# Nanobody design against a Campylobacter 4'-phosphopantetheinyl transferase

The site on this target mixed aromatic side chains with charged ones, spread over helices and loops. That posed a chemical problem: a binder had to cover the rings closely while leaving nearby polar groups either a partner or access to water. The target was a 4'-phosphopantetheinyl transferase superfamily protein from Campylobacter sp. RM12175, possibly a single domain of it, and the binder was a 119-residue nanobody. All structures and binding effects here were computed rather than measured, and may be mistaken.

Target sequence: MGVDLELIKNRNFDIHMEYCFSNHQIFRVENSDNKLIEFYKIWTLKEAQIKLLNLGFYAIEKVGDEDLMNYSDIIESGDMKFIYTAVTF

Starting nanobody: QVQLQESGGGLVQAGGSLRLSCAASGTTLSDNPMGWYRQAPGKQREWVAGIFPDDFATYADFVKGRFTISRDNAKNTVFLQMNSLKPEDTAVYYCNRLPRPRDPRPDPWGKGTQVTVSS

The two are predicted to dock like this:
Amino acid sequence: MGVDLELIKNRNFDIHMEYCFSNHQIFRVENSDNKLIEFYKIWTLKEAQIKLLNLGFYAIEKVGDEDLMNYSDIIESGDMKFIYTAVTF
Amino acid sequence: QVQLQESGGGLVQAGGSLRLSCAASGTTLSDNPMGWYRQAPGKQREWVAGIFPDDFATYADFVKGRFTISRDNAKNTVFLQMNSLKPEDTAVYYCNRLPRPRDPRPDPWGKGTQVTVSS
């Protein structure tokens, strides 16, 4: 099982998408009702898949699709919000 | 012309710490996602950690929890704090920008800085 946990911060993520997202994934973020949450959902899915498949950073643009079983949840602790994503075969 | 200068390596006992520095000229690190890489003798250069202009950091799974990438934009410098060092971390360490999918060409590599971890 691959997992990733990230603190959700309000940020300009254009450069992250430029480096790490496919055009389809960029469209998903830009068309979402909550762009920040959609960005982090795709990002943590990529990181979880990288860990599950034992890939390097070079593969990050090529992963992050929902072809594998996956689960995401938002975890709140005080003023902080985290997103947790898990991926398995 | 981009020039990258790594420093801070040395000989350290297992369990020890080192802080690597990467000074850049001819480019602005605040505009570019940057990474640390390492190359052990007879092996390919491998990615270790990356940092984005907004200080968002990512790490290879083998160094998670032991290393911290950071930067100082005023000094145009990227750092790698390495703790709990293991003999397997012995390598020459390099910095460079993260590869773009559409233009993965690296900047000219620096000489690197040797890290040697004794048991």

Residues are numbered sequentially along each chain, without an antibody numbering scheme. In the starting model, the binder's CDR2 loop lay against the target's Arg11, His16 and Trp43, while CDR3 reached Tyr19, Phe57 and Glu61. Each step made one or more swaps in the best design so far and was compared with it.

## 1. Positions 53, 56 and 98

Changing proline 53 to asparagine, phenylalanine 56 to serine and leucine 98 to phenylalanine gave a poorer predicted binder. In CDR2, Pro53 had rested on the target's Ile15, and Phe56 on its Glu6, Arg11, His16 and Trp43. Leu98 in CDR3 had met the target's Tyr19 and Phe57. The variant could not be placed reliably. Lost nonpolar surface in CDR2 was a plausible cause, but the swaps could not be judged separately.

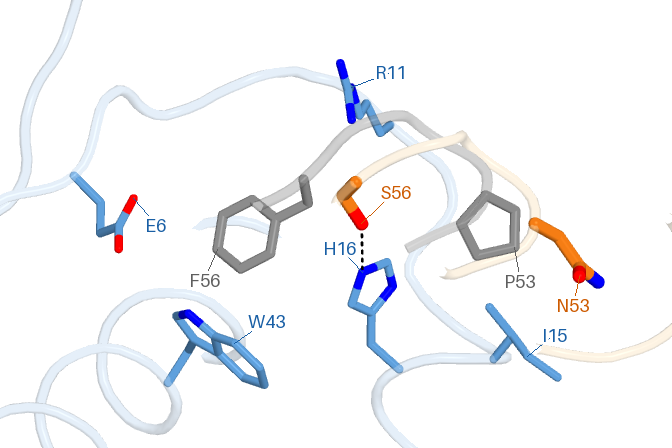
Phenylalanine 56 to serine and proline 53 to asparagine, with old side chains in gray, new ones in orange, and the target's Glu6, Arg11, Ile15, His16 and Trp43 in blue. Here and below, any dashes link polar atoms that lie close in one sampled model; the text follows the consensus of the predictions, so the two can differ.

## 2. Position 52

Phenylalanine 52 to valine was disfavored by the calculation. This CDR2 ring had nestled among the target's His16, Tyr19, Cys20 and Trp43. No dependable pose emerged for the variant, but valine was probably too short to span that largely aromatic pocket.

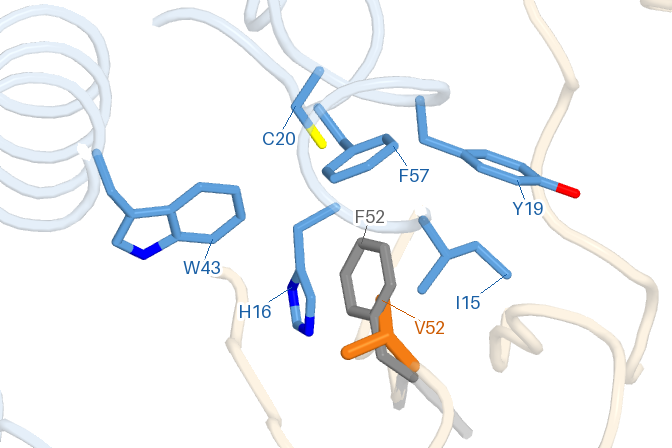
Phenylalanine 52 to valine, laid onto the earlier pose, with the target's His16, Tyr19, Cys20 and Trp43.

## 3. Position 52

With phenylalanine 52 to leucine, predicted affinity was lower. Leucine offered the same pocket more nonpolar bulk than valine, yet the binder's placement was again uncertain. This suggested that the flat face of the ring mattered as well as its hydrophobicity.

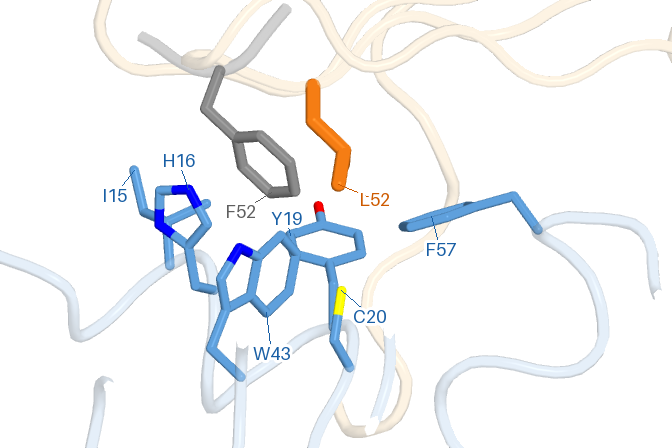
Phenylalanine 52 to leucine beside the target's His16, Tyr19, Cys20 and Trp43.

## 4. Position 54

Aspartate 54 to alanine was predicted to impair binding. Asp54 in CDR2 had formed a salt bridge with the target's Arg11 and a hydrogen bond to its His16. A methyl group can make neither, which likely explained the result, although the variant's pose was too doubtful to inspect.

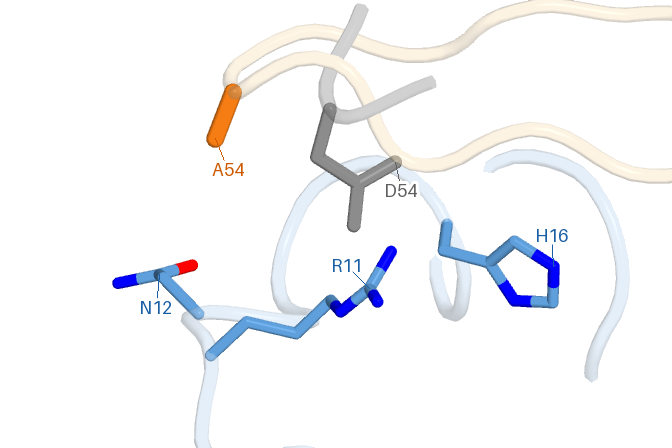
Aspartate 54 to alanine near the target's Arg11, Asn12 and His16.

## 5. Positions 32, 56 and 99

Asparagine 32 to isoleucine, phenylalanine 56 to tyrosine and proline 99 to isoleucine together left predicted affinity about the same. Position 32 in CDR1 only grazed the target's Tyr19, before and after. Tyr56 stayed against the target's His16 and Trp43 and hydrogen-bonded to Glu6 and Trp43. Ile99 in CDR3 gave up proline's contact with the target's Phe57 and merely brushed Tyr19.

The binder's Arg102 gained hydrogen bonds to the target backbone at Met17 and Phe21, while its Arg100 lost one to Tyr19. Gains and losses may have cancelled, and the starting design was kept.

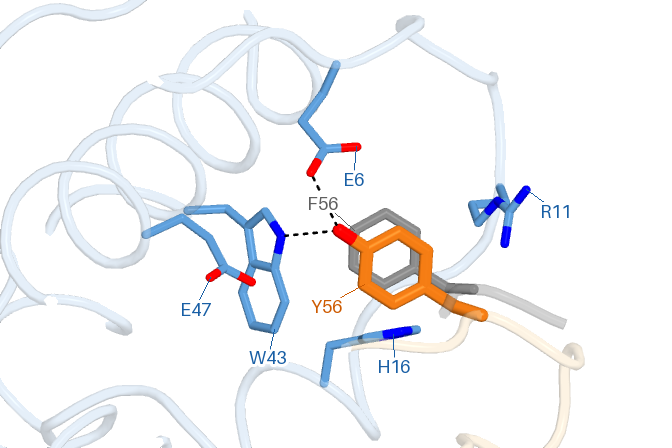
Phenylalanine 56 to tyrosine with the target's Glu6, Arg11, His16, Trp43 and Glu47.

## 6. Positions 33, 54 and 102

The calculation disfavored the combination of proline 33 to isoleucine, aspartate 54 to tyrosine and arginine 102 to proline. Pro33 in CDR1 had lain against the target's Ile15 and Tyr19, whereas Arg102 in CDR3 had only skimmed its Glu18 and Glu61. The model settled on no clear arrangement. Removing the charge that paired with the target's Arg11 fitted step 4, though the other swaps could also have contributed.

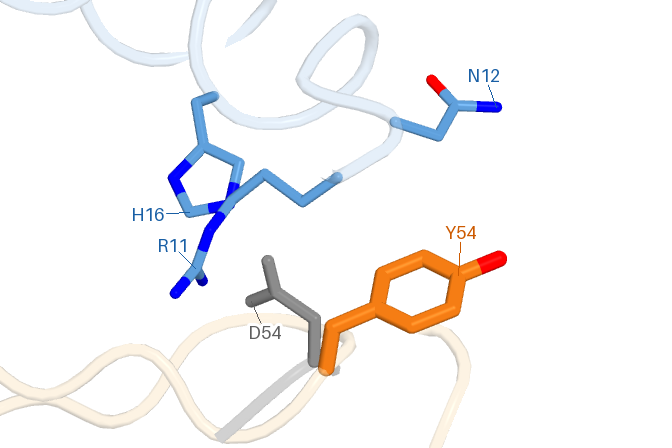
Aspartate 54 to tyrosine, laid onto the earlier pose, near the target's Arg11, Asn12 and His16.

## 7. Position 56

Phenylalanine 56 to methionine gave a better predicted binder. Met56 kept the contacts with the target's His16 and Trp43 but dropped those with Glu6 and Arg11. The binder's framework Trp47 gained contact with the target's Gly56, and its Asp54 no longer pressed against His16. A flexible nonpolar chain may have fitted this spot more easily than a rigid ring. The Met56 variant became the best design so far.

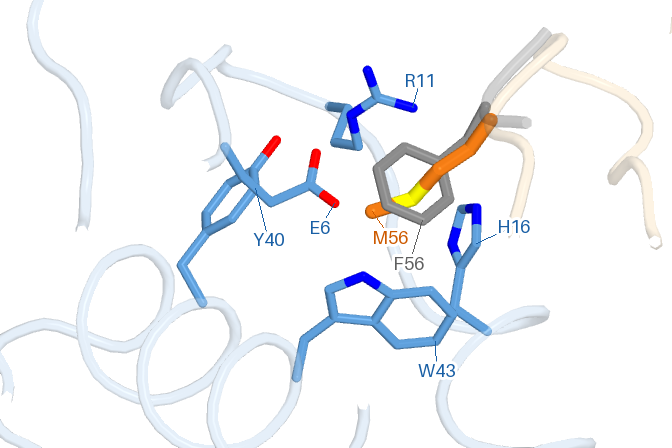
Phenylalanine 56 to methionine among the target's Glu6, Arg11, His16, Tyr40 and Trp43.

## 8. Position 52

Phenylalanine 52 to tyrosine was predicted to impair binding severely. Phe52 now touched the target's Phe57 as well as His16, Tyr19, Cys20 and Trp43. The variant had no trustworthy pose. Since only a hydroxyl had been added, the pocket probably lacked either room or a hydrogen-bond partner for it.

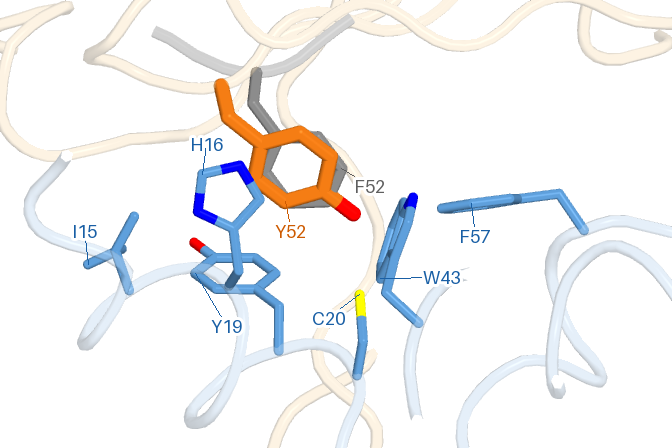
Phenylalanine 52 to tyrosine among the target's His16, Tyr19, Cys20, Trp43 and Phe57.

## 9. Position 56

Predicted affinity fell with methionine 56 to glutamine, and the binder's position became uncertain. Glutamine is about as long and flexible as methionine, but its amide is costly to take out of water. The surface of the target's His16 and Trp43 therefore seemed to prefer a largely nonpolar partner.

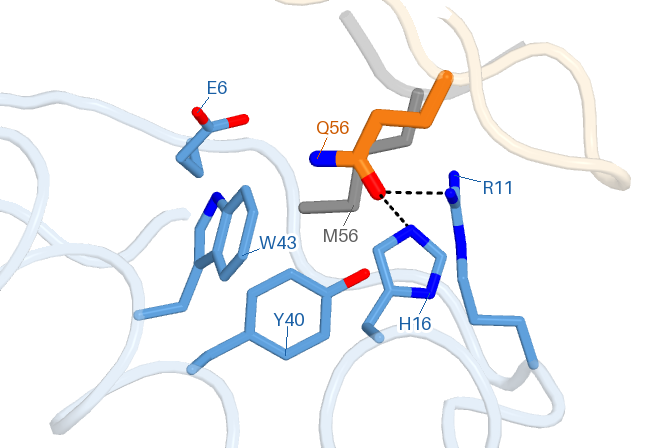
Methionine 56 to glutamine near the target's Arg11, His16, Tyr40 and Trp43.

## 10. Position 31

Aspartate 31 to asparagine made no appreciable difference to predicted binding. Both side chains sat at the edge of the interface in CDR1, scarcely reaching the target's Ile15, so the charge apparently did little there. Asp31 was retained.

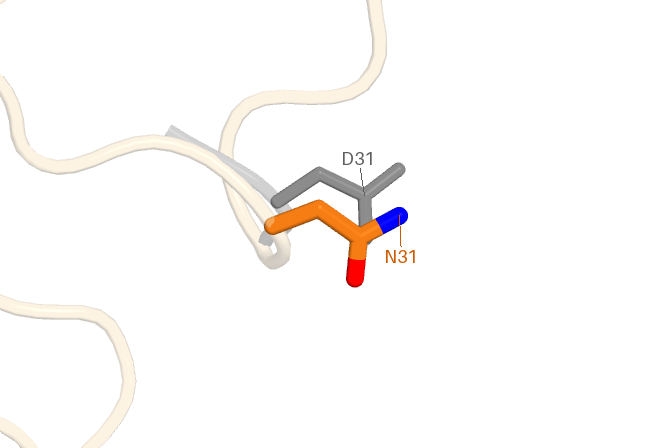
Aspartate 31 to asparagine, with no target residue close enough to draw.

## 11. Positions 31, 53 and 99

Aspartate 31 to leucine, proline 53 to alanine and proline 99 to serine produced a poorer predicted binder. Asp31 had been peripheral, but Pro53 had covered the target's Ile15 and Pro99 its Phe57. The new complex was poorly defined. Replacing both prolines may have cost nonpolar contact and loosened the loops, but no one swap could be blamed.

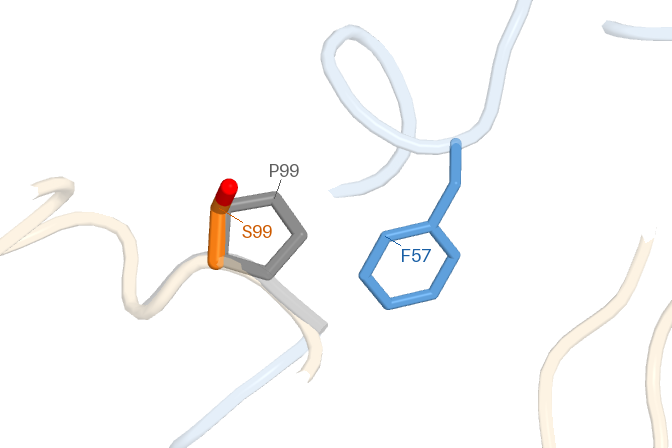
Proline 99 to serine beside the target's Phe57.

## 12. Position 33

Proline 33 to arginine was strongly disfavored by the calculation. The compact proline ring had fitted against the target's Ile15 and Tyr19. No credible pose was found with arginine, whose long, charged side chain was probably hard to accommodate on this nonpolar patch.

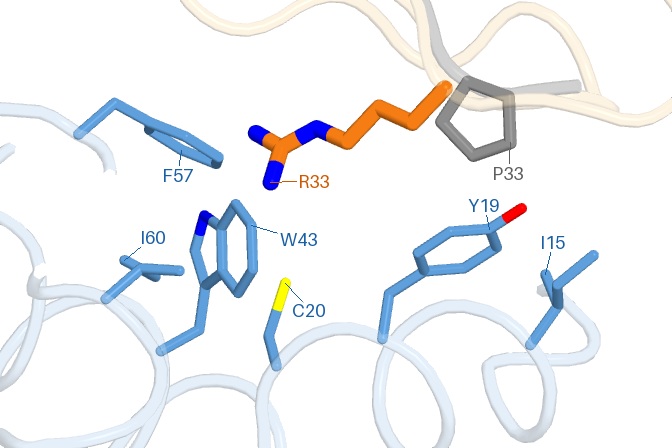
Proline 33 to arginine near the target's Ile15, Tyr19, Trp43, Phe57 and Ile60.

## 13. Positions 57, 101 and 104

Together, alanine 57 to serine, proline 101 to glutamate and proline 104 to glutamate lowered predicted affinity. Ser57 in CDR2 made only glancing contact with the target's Trp43 and Glu47, where alanine had made none that persisted. In CDR3, Pro101 had leaned on the target's Tyr19 and Glu61, but Glu101 found no lasting partner. Position 104 had none in either form. The lost Pro101 contacts offered one possible explanation for the combined result.

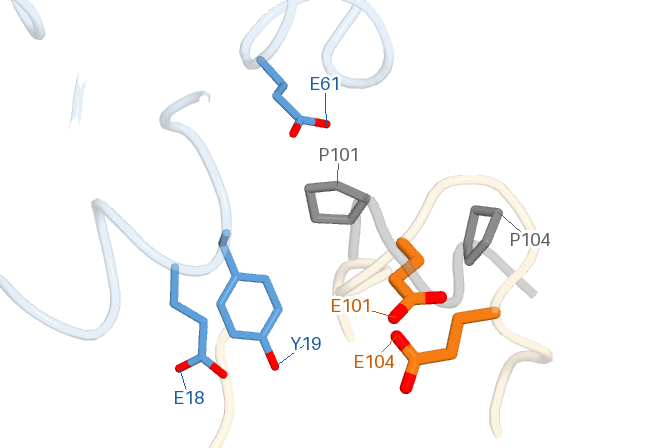
Proline 101 to glutamate and proline 104 to glutamate, with the target's Glu18, Tyr19 and Glu61.

## 14. Positions 53, 56 and 99

Proline 53 to methionine, methionine 56 to glutamine and proline 99 to isoleucine gave a much poorer predicted binder. The original residues had met the target at Ile15, at His16 and Trp43, and at Phe57, respectively, and the variant could not be positioned with any certainty. Gln56 had already been disfavored alone. The larger drop suggested an added cost from one or both proline swaps.

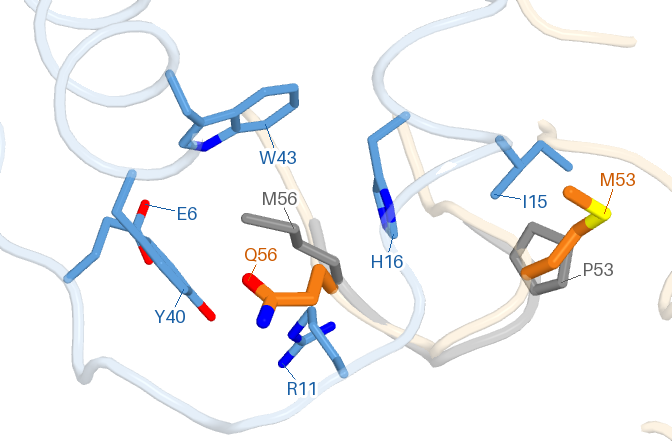
Methionine 56 to glutamine and proline 53 to methionine, laid onto the earlier pose, with the target's Arg11, Ile15, His16 and Trp43.

## 15. Position 52

Predicted affinity was far lower with phenylalanine 52 to glutamine. The swap replaced the ring lying among the target's His16, Tyr19, Cys20, Trp43 and Phe57 with a polar amide, and left the pose unresolved. With valine, leucine and tyrosine also disfavored, this pocket appeared to select for both aromatic shape and nonpolar character.

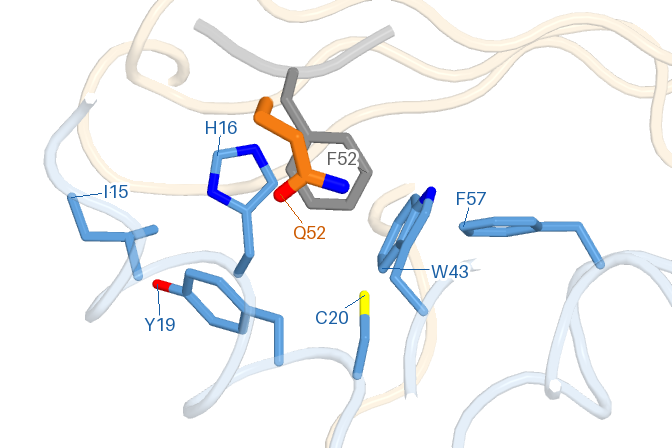
Phenylalanine 52 to glutamine among the target's His16, Tyr19, Cys20, Trp43 and Phe57.

## 16. Positions 32, 99 and 101

Asparagine 32 to isoleucine, proline 99 to leucine and proline 101 to glutamate were together predicted to improve binding greatly. Position 32 had no persistent target contact before or after, and Leu99 only brushed the target's Phe57 and Tyr58. Glu101 left proline's place by the target's Tyr19 and Glu61 to lie against Tyr58 and Lys62. It formed a backbone-to-backbone hydrogen bond with Tyr58 and a salt bridge with Lys62.

The backbone of the binder's Leu98 now hydrogen-bonded to the target's Tyr19, in place of nonpolar contact with it. The binder's Arg100 and Arg102 bonded to the target backbone at Tyr19 and Glu18, respectively, while its Pro33 lost touch with Ile15.

Removing both prolines probably let CDR3 take a new shape. Glu101 had found no partner in step 13, with Pro99 still present, so its role seemed to depend on its neighbors. All three swaps were carried forward.

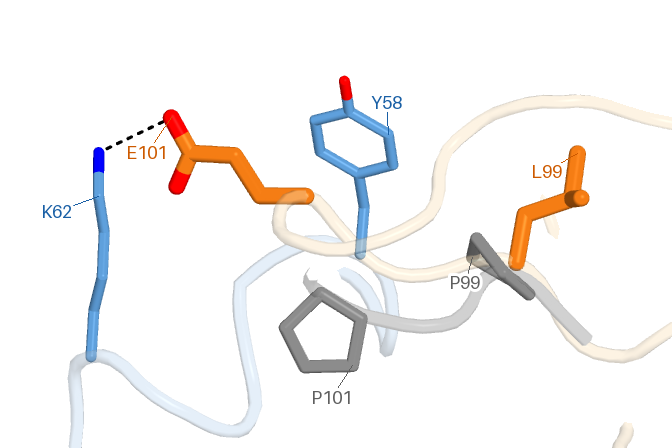
Proline 101 to glutamate and proline 99 to leucine, with the old binder laid onto the new pose beside the target's Tyr58 and Lys62.

## 17. Position 104

Proline 104 to glutamate was favored by the calculation. In the rearranged CDR3, Pro104 had rested on the target's Tyr58, whereas Glu104 held no steady contact. The binder's Arg100 gained contact with the target's Glu61, and its Arg102 lost the hydrogen bond to the Glu18 backbone. These changes did not clearly explain the gain. The variant became the best design so far.

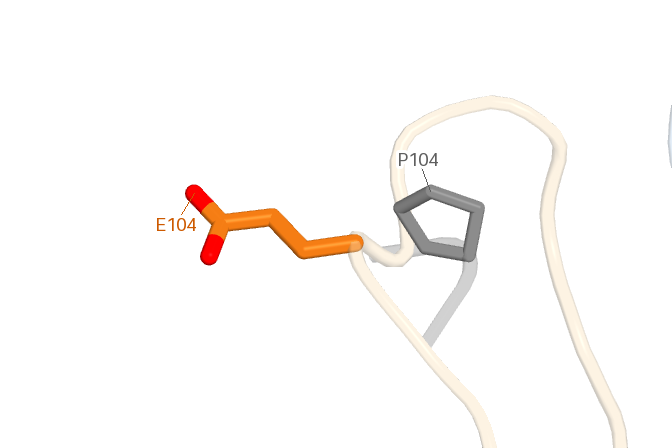
Proline 104 to glutamate, with the old binder laid onto the new pose and no target residue close enough to draw.

## 18. Position 99

Leucine 99 to proline was predicted to impair binding sharply. Proline regained close contact with the target's Phe57, the binder's Pro33 returned to Ile15, and its Arg100 formed a salt bridge with Glu18. However, the binder's Leu98 and Arg100 lost their hydrogen bonds with the target's Tyr19, and Arg100 left Glu61.

Proline restricts the backbone and has no amide hydrogen to donate. Leu99, despite hardly touching the target, therefore seemed to matter by permitting the loop shape that supported those bonds, and it was kept.

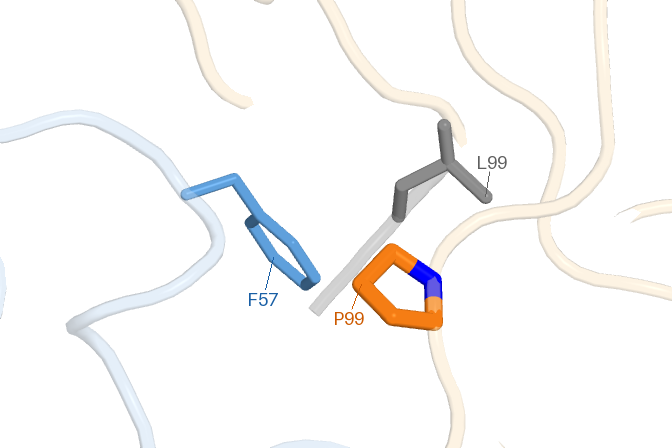
Leucine 99 to proline beside the target's Phe57.

## The resulting design

The best design overall came from step 17 and differed from the start by Ile32, Met56, Leu99, Glu101 and Glu104. It was a far better predicted binder, with a confidently modelled interface.

Final nanobody: QVQLQESGGGLVQAGGSLRLSCAASGTTLSDIPMGWYRQAPGKQREWVAGIFPDDMATYADFVKGRFTISRDNAKNTVFLQMNSLKPEDTAVYYCNRLLRERDERPDPWGKGTQVTVSS

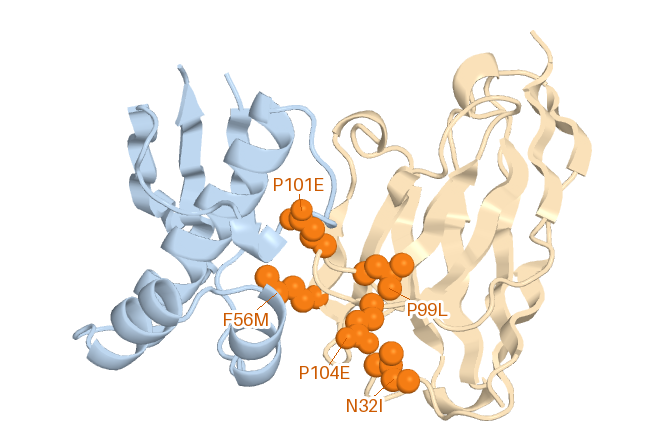
The whole final complex, with the target in pale blue, the binder in pale orange and the side chains that differ from the start as orange spheres.

## What this target wants from a binder

In CDR2, the predictions favored phenylalanine at 52 for the pocket formed by the target's His16, Tyr19, Cys20, Trp43 and Phe57. They favored aspartate at 54 to pair with the target's Arg11 and His16, and flexible, nonpolar methionine at 56 against its His16 and Trp43.

Around this core, the binder's Pro33 and Pro53 covered the target's Tyr19 and Ile15, and its Trp47 met Gly56 and Phe57. The binder's Thr58 hydrogen-bonded to the target's Glu47, and its Asp61 touched Lys51, though neither was varied.

In CDR3, the calculations preferred a loop able to hydrogen-bond with the target's Tyr19 through positions 98 and 100 and with the Tyr58 backbone through 101, while Arg102 paired with the target's Glu61. Leucine at 99 and, in that setting, glutamate at 104 were each favored over proline. The separate contributions of Ile32 and Glu101 remained unknown.

The predictions argued against smaller or more polar side chains at binder position 52, losing the carboxylate at 54, glutamine at 56, arginine at 33, and returning proline to 99 in the reshaped loop.